# Reshaping a minibinder against a rhodanese-related sulfurtransferase

The target is a rhodanese-related sulfurtransferase from Marinilabiliaceae, possibly one domain of a larger protein: MKIISFILSIFVSTSVFRMNSSEYSDAMEASENYILLDVRMYEKYQVERIPGALYAGERKYLDEIAAHLDKNTDVFIYCSYGDRSVEVIKILKRKRFKTIYDLEHGFEQWYMDKMPIDTLKIR

The starting design is a 90-residue helical minibinder: MSEIEEVLEEIKELFEKMPGLQEEKEEIIKKLKEKKVSLAQLKLVRKMLKKLEKDPEDAKIKFFQLVNYVLNNKGNAPDLVNVFALYASK

The predicted pose of the binder on its target:
């Protein structure tokens, strides 16, 4: 069983979708099982965020959240400009999540596109 | 008064003991009432808030993650409740 399990793990691939603001929002509305992760620095998360986003900008919190999720959970991530998410995608692939949605151009474009934001200050 | 109202009042009282959360507490209480959060979720929020009173920095991040989950998560990530329950139990 271990050899078969190892072989299946090697062949399981992760789908990664990079989406603009409206596609990303529509995908969240259509998903029946998702988590939304803000992988920016904590200081940015404290000021404002996409509604429902959980802070995962430090590896400790990313790992803790991911460890208890079914691998079929749709994982939505975003950073500030779309650059930091590349490393987080690699981490989530190694954790074998099947589907990752990345916000192309990050929170800054989401804000410029006048998409909904949560401004509850966290101090 | 209902058990939900009792737990909400206890949450409000716990917040009053925490001078660094004044603006946040009013908004959180308002949203918890408006969202009609389940009794189980309210008890978990209360339990995490008690941890914040004792050990503020790490517990603060986890508490706000829980509050964001409870108030804003339209998607279904039911296993995440287990993460927060584990955080609350130590």
């Amino acid at each position: 069983m271990k050899i078969i399990s190892f072989i299946l793990s090697i062949f399981v691939s992760t789908s990664v979708f990079r989406m603009n603001s409206s596609e990303y929002s529509d995908a969240m509305e259509a998903s029946e099982n998702y988590i939304l992760l803000d992988v920016r620095m904590y200081e940015k998360y404290q000021v404002e965020r996409i509604p429902g986003a959980l802070y995962a900008g430090e590896r400790k919190y990313l790992d803790e959240i991911a460890a208890h999720l079914d691998k079929n959970t749709d994982v939505f991530i975003y950073c500030s400009y779309g650059d930091r998410s590349v490393e987080v995608i690699k981490i989530l692939k190694r954790k074998r999540f099947k589907t990752i949605y990345d916000l192309e151009h990050g929170f800054e474009q989401w804000y410029m596109d006048k998409m909904p934001i949560d401004t509850l200050k966290i101090r | 008064m209902s058990e939900i109202e009792e737990v909400l009042e206890e949450i409000k009282e716990l917040f009053e003991k925490m001078p660094g959360l004044q603006e946040e507490k009013e908004e959180i209480i308002k949203k918890l009432k408006e969202k009609k959060v389940s009794l189980a979720q309210l008890k978990l929020v209360r339990k995490m808030l008690k941890k914040l009173e004792k050990d503020p920095e790490d517990a603060k991040i986890k508490f706000f993650q829980l509050v964001n989950y409870v108030l804003n998560n339209k998607g279904n990530a039911p296993d995440l409740v287990n993460v927060f329950a584990l955080y609350a139990s130590k």

The site on the target includes the helical residues Y42, Y45, Y61, E64, I65 and H68, the strand residues Y34 and I35, loops around N33 and from R49 to Y55, and the tail from L120 to R123. It offers aromatic rings, aliphatic patches, charges of both signs and backbone groups that can form hydrogen bonds.

Nothing here has been assayed: all structures and effects on binding are a model's predictions. Each candidate is built on the incumbent, the best design so far, and compared with it. Replacements always refer to the binder.

## Candidate 1: I61V+Q65N+V83F

Binder I61 and Q65, in helix 4, each become one carbon shorter, while V83 in helix 5 becomes aromatic. The starting design cannot be placed reliably on the target, so the old residues have no known partners.

Carrying I61V+Q65N+V83F, the binder is predicted to outperform the starting design by a wide margin, and it becomes the incumbent.

V61 nestles against target Y42, Y55 and Y61. N65 lies against target L54 and Y55 and hydrogen-bonds to the Y55 backbone, while F83 rests on target E64 and H68. Nonpolar packing around a directional hydrogen bond plausibly fixes the pose, though no single replacement can take the credit.

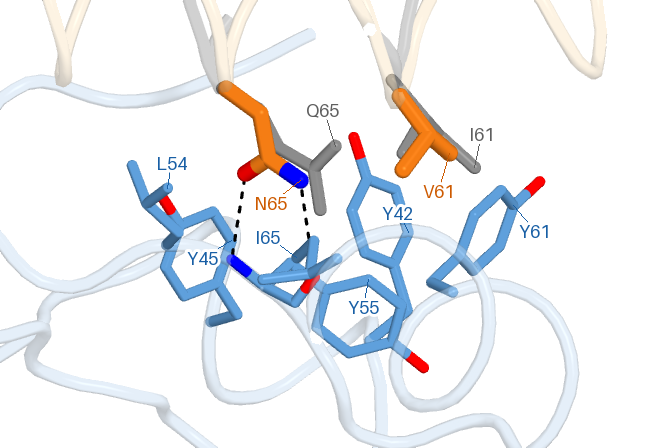
Q65N and I61V near target Y42, L54, Y55 and Y61, with old side chains gray, new ones orange and target residues blue. Here and below, any dashes link polar atoms that lie close in one sampled model; the text counts only contacts that most of the models share.

## Candidate 2: K60A+Y69F+G75E

Binder K60 lies along target R123 and hydrogen-bonds to its backbone. Binder Y69 only grazes target L54, as the loop residue G75 does target N33.

I'd call this combination a heavy loser for predicted binding.

A60 hardly reaches target R123, F69 settles against target I35, and E75 finds no lasting partner. Losing the lysine's hydrogen bond is a likely cost, but removing a flexible glycine could also strain the loop.

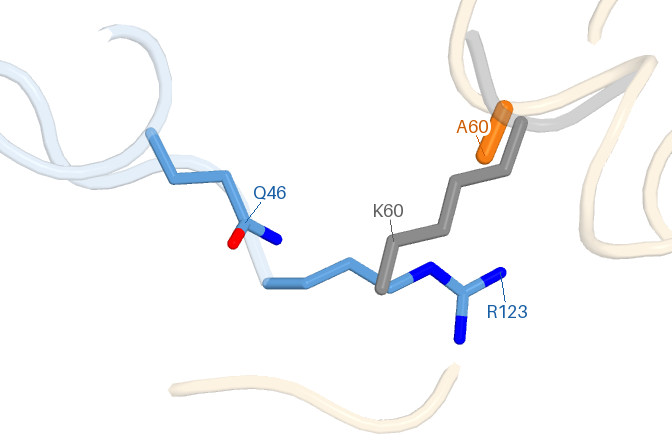
K60A with target Q46 and R123.

## Candidate 3: E24A+K60N+N65A

Binder E24, in helix 2, rests on target L120 and K121 and forms a salt bridge with R123. Binder K60 and N65 hydrogen-bond to the backbone of target R123 and Y55, respectively.

Grafting these replacements onto the incumbent is expected to loosen its grip severely.

The binder no longer has a dependable placement. The alanines cannot make the old polar interactions, and asparagine has less reach than lysine, so several anchors probably fail together.

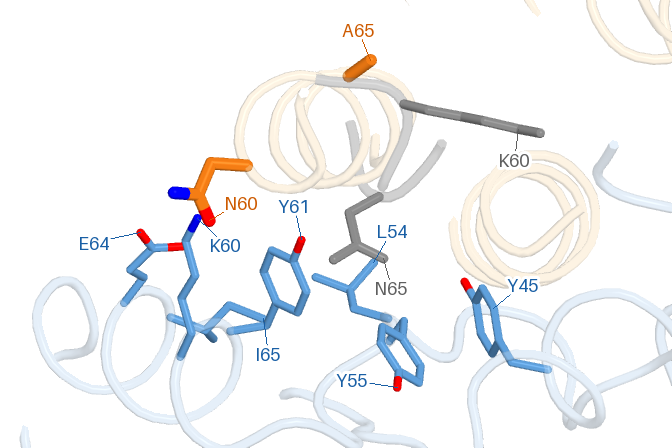
N65A and K60N laid onto the incumbent's pose, near target Y45, L54, Y55 and Y61.

## Candidate 4: N65E

Binder N65 fits against target L54 and Y55, with its hydrogen bond to the Y55 backbone.

When N65E is introduced, the modelled complex is much weaker.

This replacement alone leaves the pose uncertain. Glutamate is longer, charged and unable to donate a hydrogen bond. Since the designs with glutamine or alanine here also fail to settle, the position seems to need both asparagine's amide and its short reach.

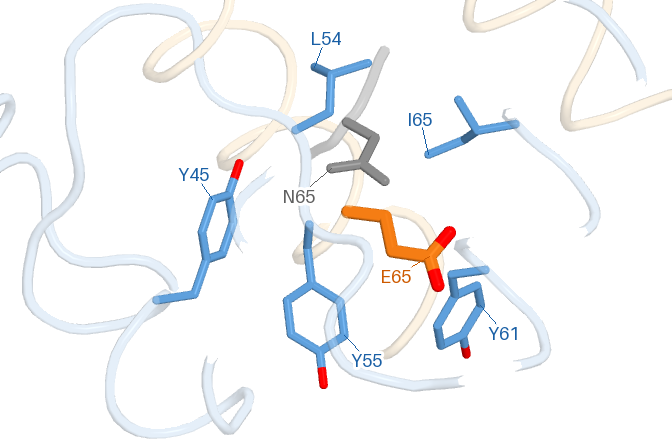
N65E laid onto the incumbent's pose, near target L54, Y55 and Y61.

## Candidate 5: K30E+V61I+D79E

Binder K30, in helix 2, has no lasting contact with the target. V61 sits among target Y42, Y55 and Y61, and binder D79 brushes target H68.

With K30E+V61I+D79E, the binder roughly matches the incumbent in predicted binding, so the incumbent stays.

I61 meets the same tyrosines, E30 remains unengaged, and E79 approaches the like charge of target D70. The tyrosine cluster apparently accepts either branched hydrophobe, which suggests that the first candidate's gain owes more to Q65N, V83F or both.

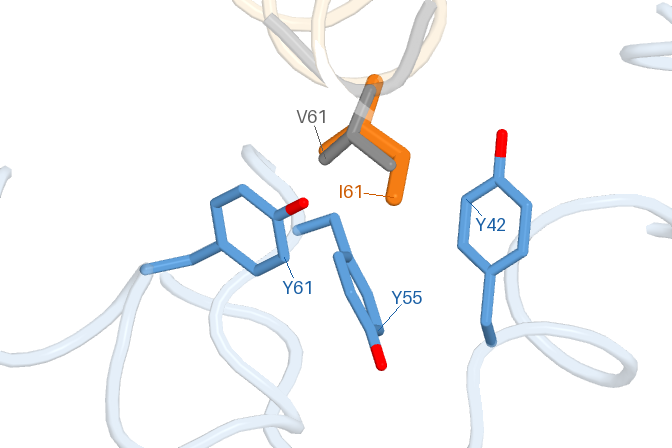
V61I with target Y42, Y55 and Y61.

## Candidate 6: K60M+D79E+F83T

Binder K60 holds the backbone of target R123, D79 skims target H68, and F83 covers target E64 and H68.

On the prediction, I'd call this set a clear loser.

M60 still lies along target R123 but loses the hydrogen bond, and E79 presses against the negative target D70. T83 hydrogen-bonds to target H68 and the E64 backbone. Binder Y87 also bonds to target E64, while binder K62 loses its salt bridge to that residue. The new hydrogen bonds seem not to repay the losses, perhaps because such groups are already well satisfied in water.

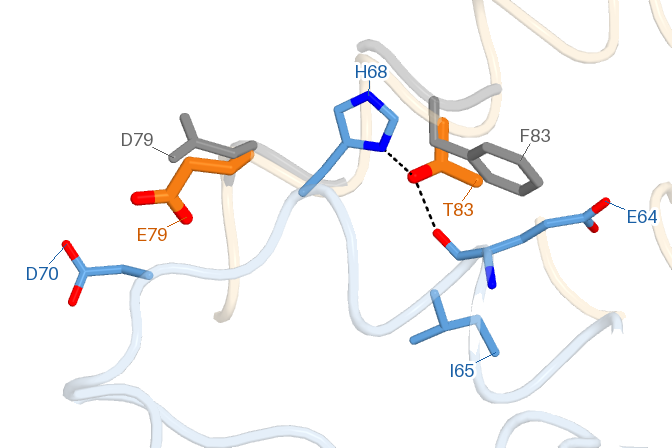
F83T and D79E with target E64, I65, H68 and D70.

## Candidate 7: N76S+L80I+N82F

Binder N76, in the loop before helix 5, touches target N33 and Y34 and hydrogen-bonds to the Y34 backbone. L80 leans on target I65, and N82 has no regular partner.

Grafting this trio onto the incumbent greatly loosens its predicted grip.

S76 and I80 both fall out of steady contact, and F82 only skims target H68. Binder F83 also leaves target E64 and H68, and binder I28 leaves target L120. A shorter loop side chain and a differently branched hydrophobe may unseat helix 5.

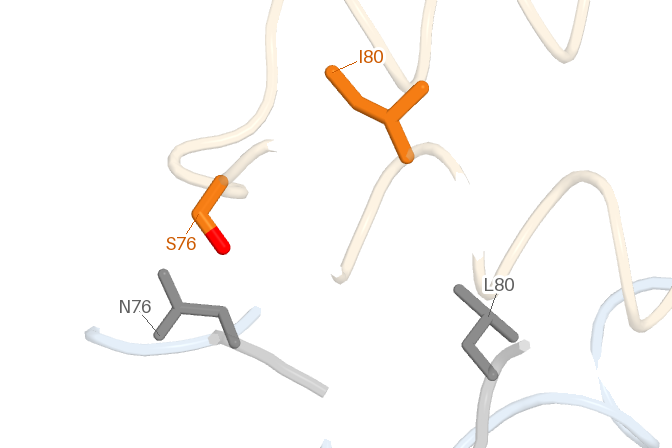
N76S and L80I, with the old binder laid onto the new pose and no target residue near enough to draw.

## Candidate 8: E24F+N68D+F83H

Binder E24 pairs with target R123, N68 in helix 4 hydrogen-bonds to target Y45, and F83 lies over target E64 and H68.

With these replacements introduced, the computed complex is far weaker.

No reliable pose emerges. Phenylalanine cannot form the salt bridge, aspartate turns a neutral amide into a charge, and histidine offers a smaller, more polar ring. Any of these could contribute.

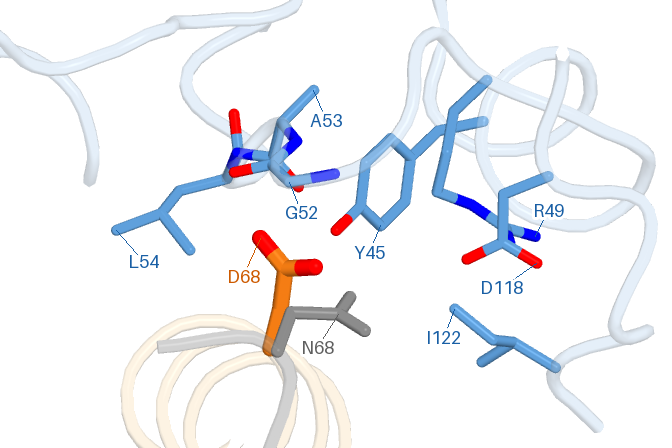
N68D laid onto the incumbent's pose, near target Y45, R49 and D118.

## Candidate 9: L21I+E24N+V61Q

The binder's loop residue L21 lightly touches target R123, which also pairs with E24. V61 occupies the cluster of target Y42, Y55 and Y61.

This variant is predicted to underperform the incumbent badly.

Again the binder cannot be placed with confidence. Likely liabilities are the lost charge at position 24 and a polar amide where valine and isoleucine both fit.

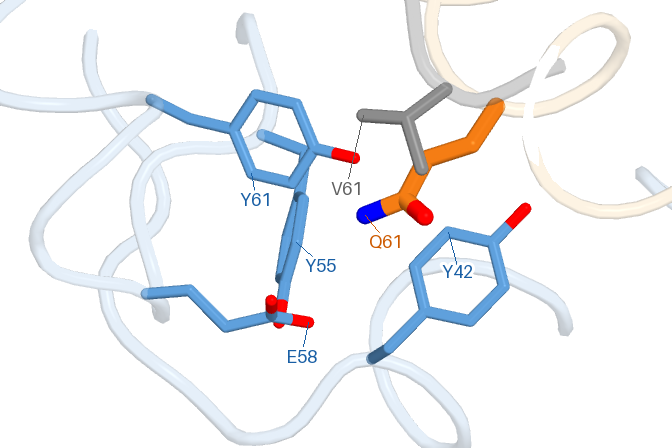
V61Q with target Y42, Y55, E58 and Y61.

## Candidate 10: F64K

Binder F64, in helix 4, rests against I122 in the target's tail.

I'd call F64K a major loser for modelled binding.

K64 touches target Y45 and I122 but brings a positive charge near target R49. The pose shifts: binder E24 loses target K121 and R123, and binder I28 loses target L120. The ring probably helps hold the tail against helix 2, and charge repulsion may add to the cost of removing it.

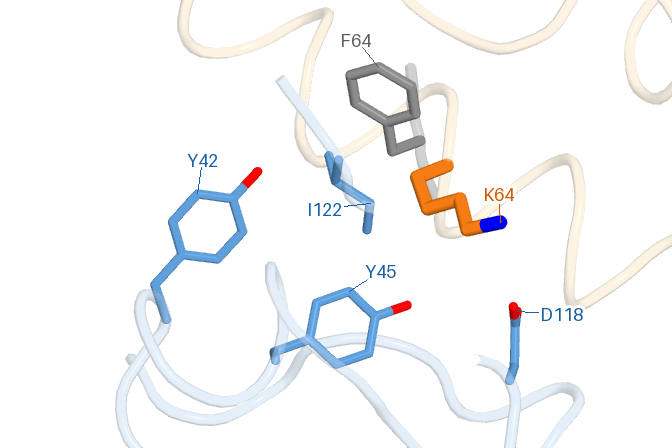
F64K with target Y42, Y45, D118 and I122.

## Candidate 11: L80H

Binder L80 makes a nonpolar contact with target I65.

Grafting L80H onto the incumbent is predicted to weaken its grip sharply.

H80 hydrogen-bonds to target N33 instead, and binder F83 moves from target E64 to I65. A new polar bond appears to be a poor exchange for leucine's fit. Isoleucine also misses this contact in its candidate, so shape may matter as well as hydrophobicity.

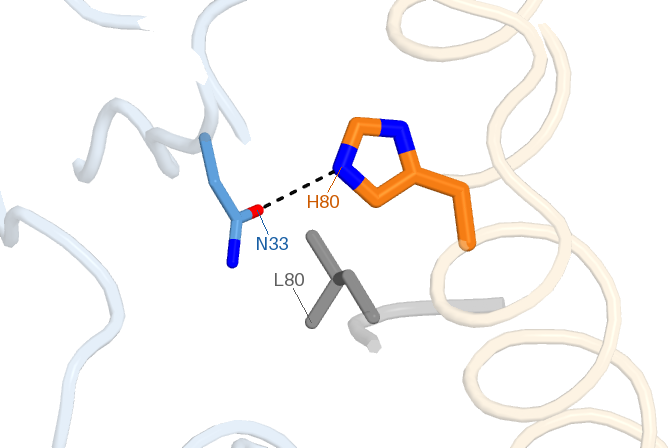
L80H near target N33, with the old binder laid onto the new pose.

## Candidate 12: K60P

Binder K60 both lies against target R123 and bonds to its backbone.

When proline is introduced here, the predicted complex is plainly weaker.

P60 merely brushes target Y42, and binder L80 loses target I65. Proline may disturb helix 4, but the versions with alanine and methionine also lack the hydrogen bond and also lose ground, which points to lysine's long reach and donor tip.

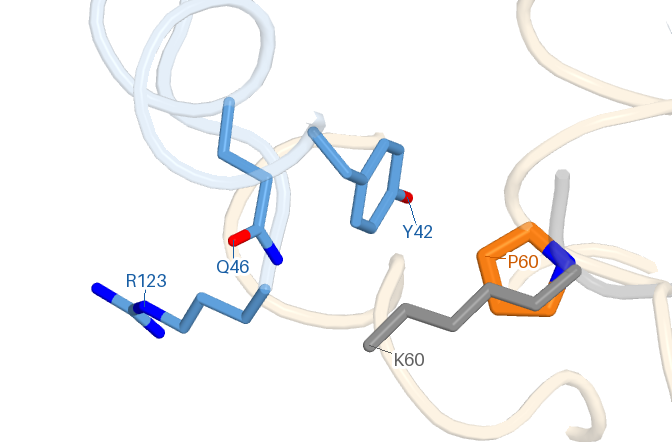
K60P with target Y42, Q46 and R123.

## Candidate 13: N76M+L80T+F83K

Binder N76 bonds to the backbone of target Y34, L80 meets target I65, and F83 covers target E64 and H68.

Bearing N76M+L80T+F83K, the binder falls far short of the incumbent in predicted binding.

M76 only grazes target N33, and T80 and K83 scarcely reach target H68. Binder Y69, F84 and Y87 pick up contacts with target L54, I65 and E64, respectively, but these apparently cannot replace the loop's hydrogen bond and the original packing of helix 5.

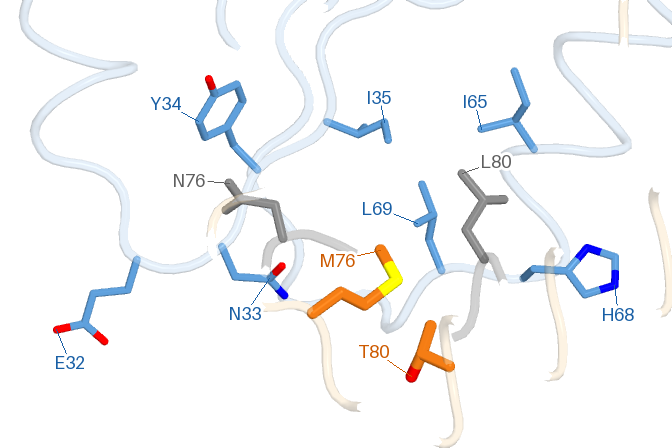
N76M and L80T with target N33, Y34, I65 and H68.

## Candidate 14: L21Y+F64A+N76P

Binder L21 just reaches target R123, F64 sits on target I122, and N76 holds the backbone of target Y34.

Going by the model, I'd call this a loser by a large margin.

Y21 skims target K121 through R123, A64 still touches target I122, and P76 disengages. Helix 2 loses the same tail contacts as with F64K. Because alanine is uncharged, this supports a need for the ring's bulk, although the other replacements cloud the comparison.

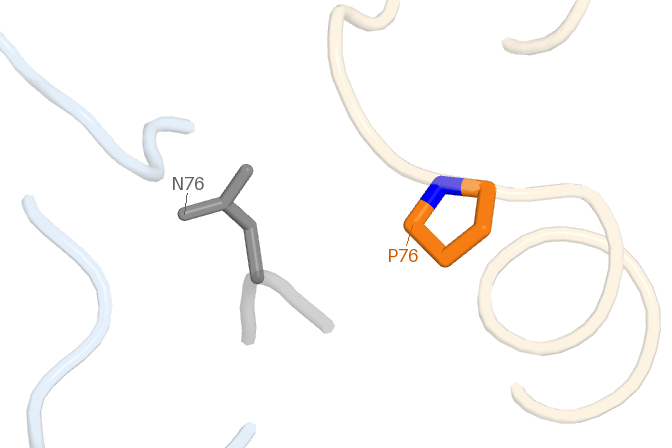
N76P, with the old binder laid onto the new pose and no target residue near enough to draw.

## Candidate 15: K62E

Binder K62, in helix 4, forms a salt bridge with target E64 but also lies near the positive target K60.

Grafting K62E onto the incumbent clearly improves its predicted grip, and this candidate becomes the new incumbent.

E62 lies against target Y61 and escapes the repulsion from target K60, yet it gives up the salt bridge and sits near the negative target E64. Relief near the lysine may outweigh that cost, but the contacts alone do not explain the gain.

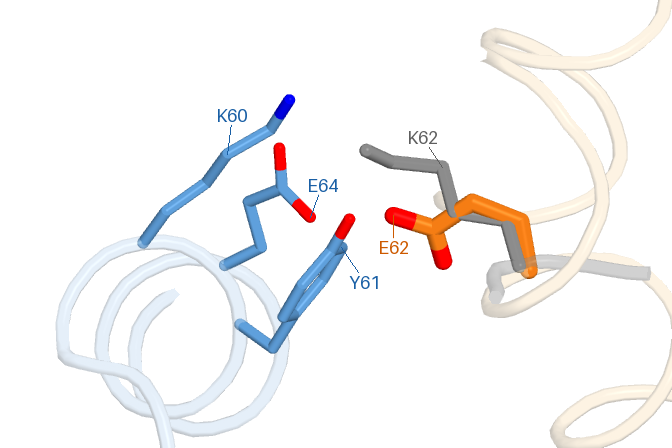
K62E with target K60, Y61 and E64.

## Candidate 16: L86G

Binder L86, in helix 5, makes no sustained contact with the target.

When L86G is introduced, the modelled complex is about as tight as before, and the incumbent is kept.

G86 is equally unengaged. Glycine tends to destabilize helices, but this position is probably too peripheral for that to register at the interface.

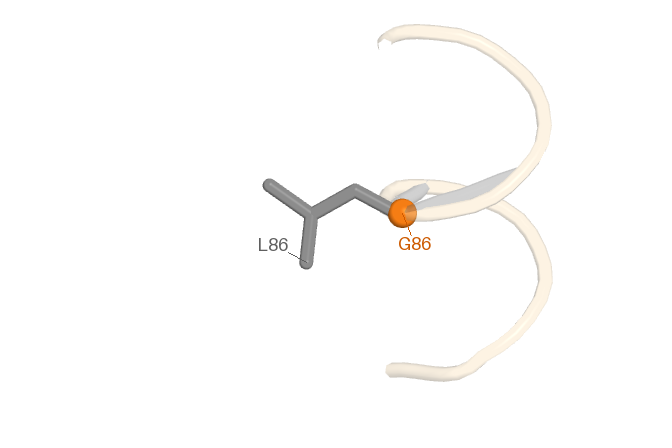
L86G, with no target residue near enough to draw.

## Candidate 17: N68M

Binder N68 hydrogen-bonds to target Y45.

Carrying N68M, the binder is expected to bind far less well than the incumbent.

M68 rests on target R49, and the hydrogen bond is gone. Farther away, binder N76 stops lying against target Y34, and the A77 backbone loses its bond to target N33. Taken with the aspartate variant, this suggests that a short, neutral amide helps align helix 4 and the following loop.

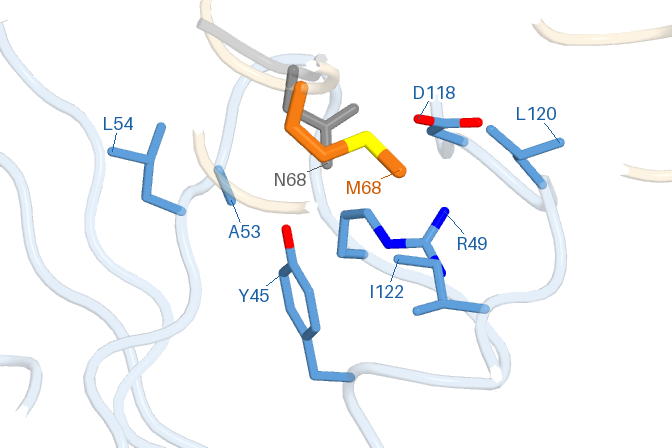
N68M with target Y45, R49, A53 and L54.

## The resulting design

The best design overall is candidate 15, which carries I61V+K62E+Q65N+V83F: MSEIEEVLEEIKELFEKMPGLQEEKEEIIKKLKEKKVSLAQLKLVRKMLKKLEKDPEDAKVEFFNLVNYVLNNKGNAPDLVNFFALYASK

It is predicted to bind far better than the starting design, with a confidently modelled interface.

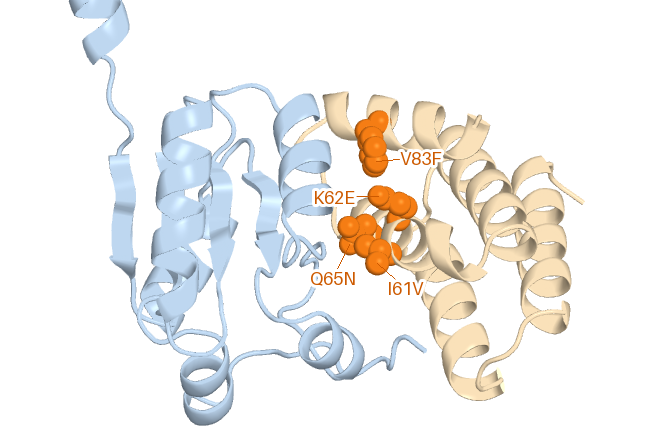
The whole final complex, with the target pale blue, the binder pale orange and side chains that differ from the start as orange spheres.

## What this target wants from a binder

The predictions favor an interface centered on binder helix 4. Position 61 suits valine or isoleucine against target Y42, Y55 and Y61. Asparagines at 65 and 68 supply hydrogen bonds to the target's Y55 backbone and Y45, and glutamate is preferred to lysine at 62.

At the target's tail, they favor binder K60 for the R123 backbone, F64 for I122, and E24 for the salt bridge to R123, with E27 and I28 resting on target L120. On the other flank, they favor binder N76 for the target's Y34 backbone, L80 for I65, and F83 over E64 and H68. The evidence for positions 24, 76 and 83 comes only from combined replacements, while positions 30, 79 and 86 appear tolerant.

The predictions argue against a charge at 64 or 65, against removing hydrogen-bond donors at 60, 68 or 76, and against trading well-fitted nonpolar packing at 61, 80 or 83 for polar side chains, even where a new hydrogen bond forms.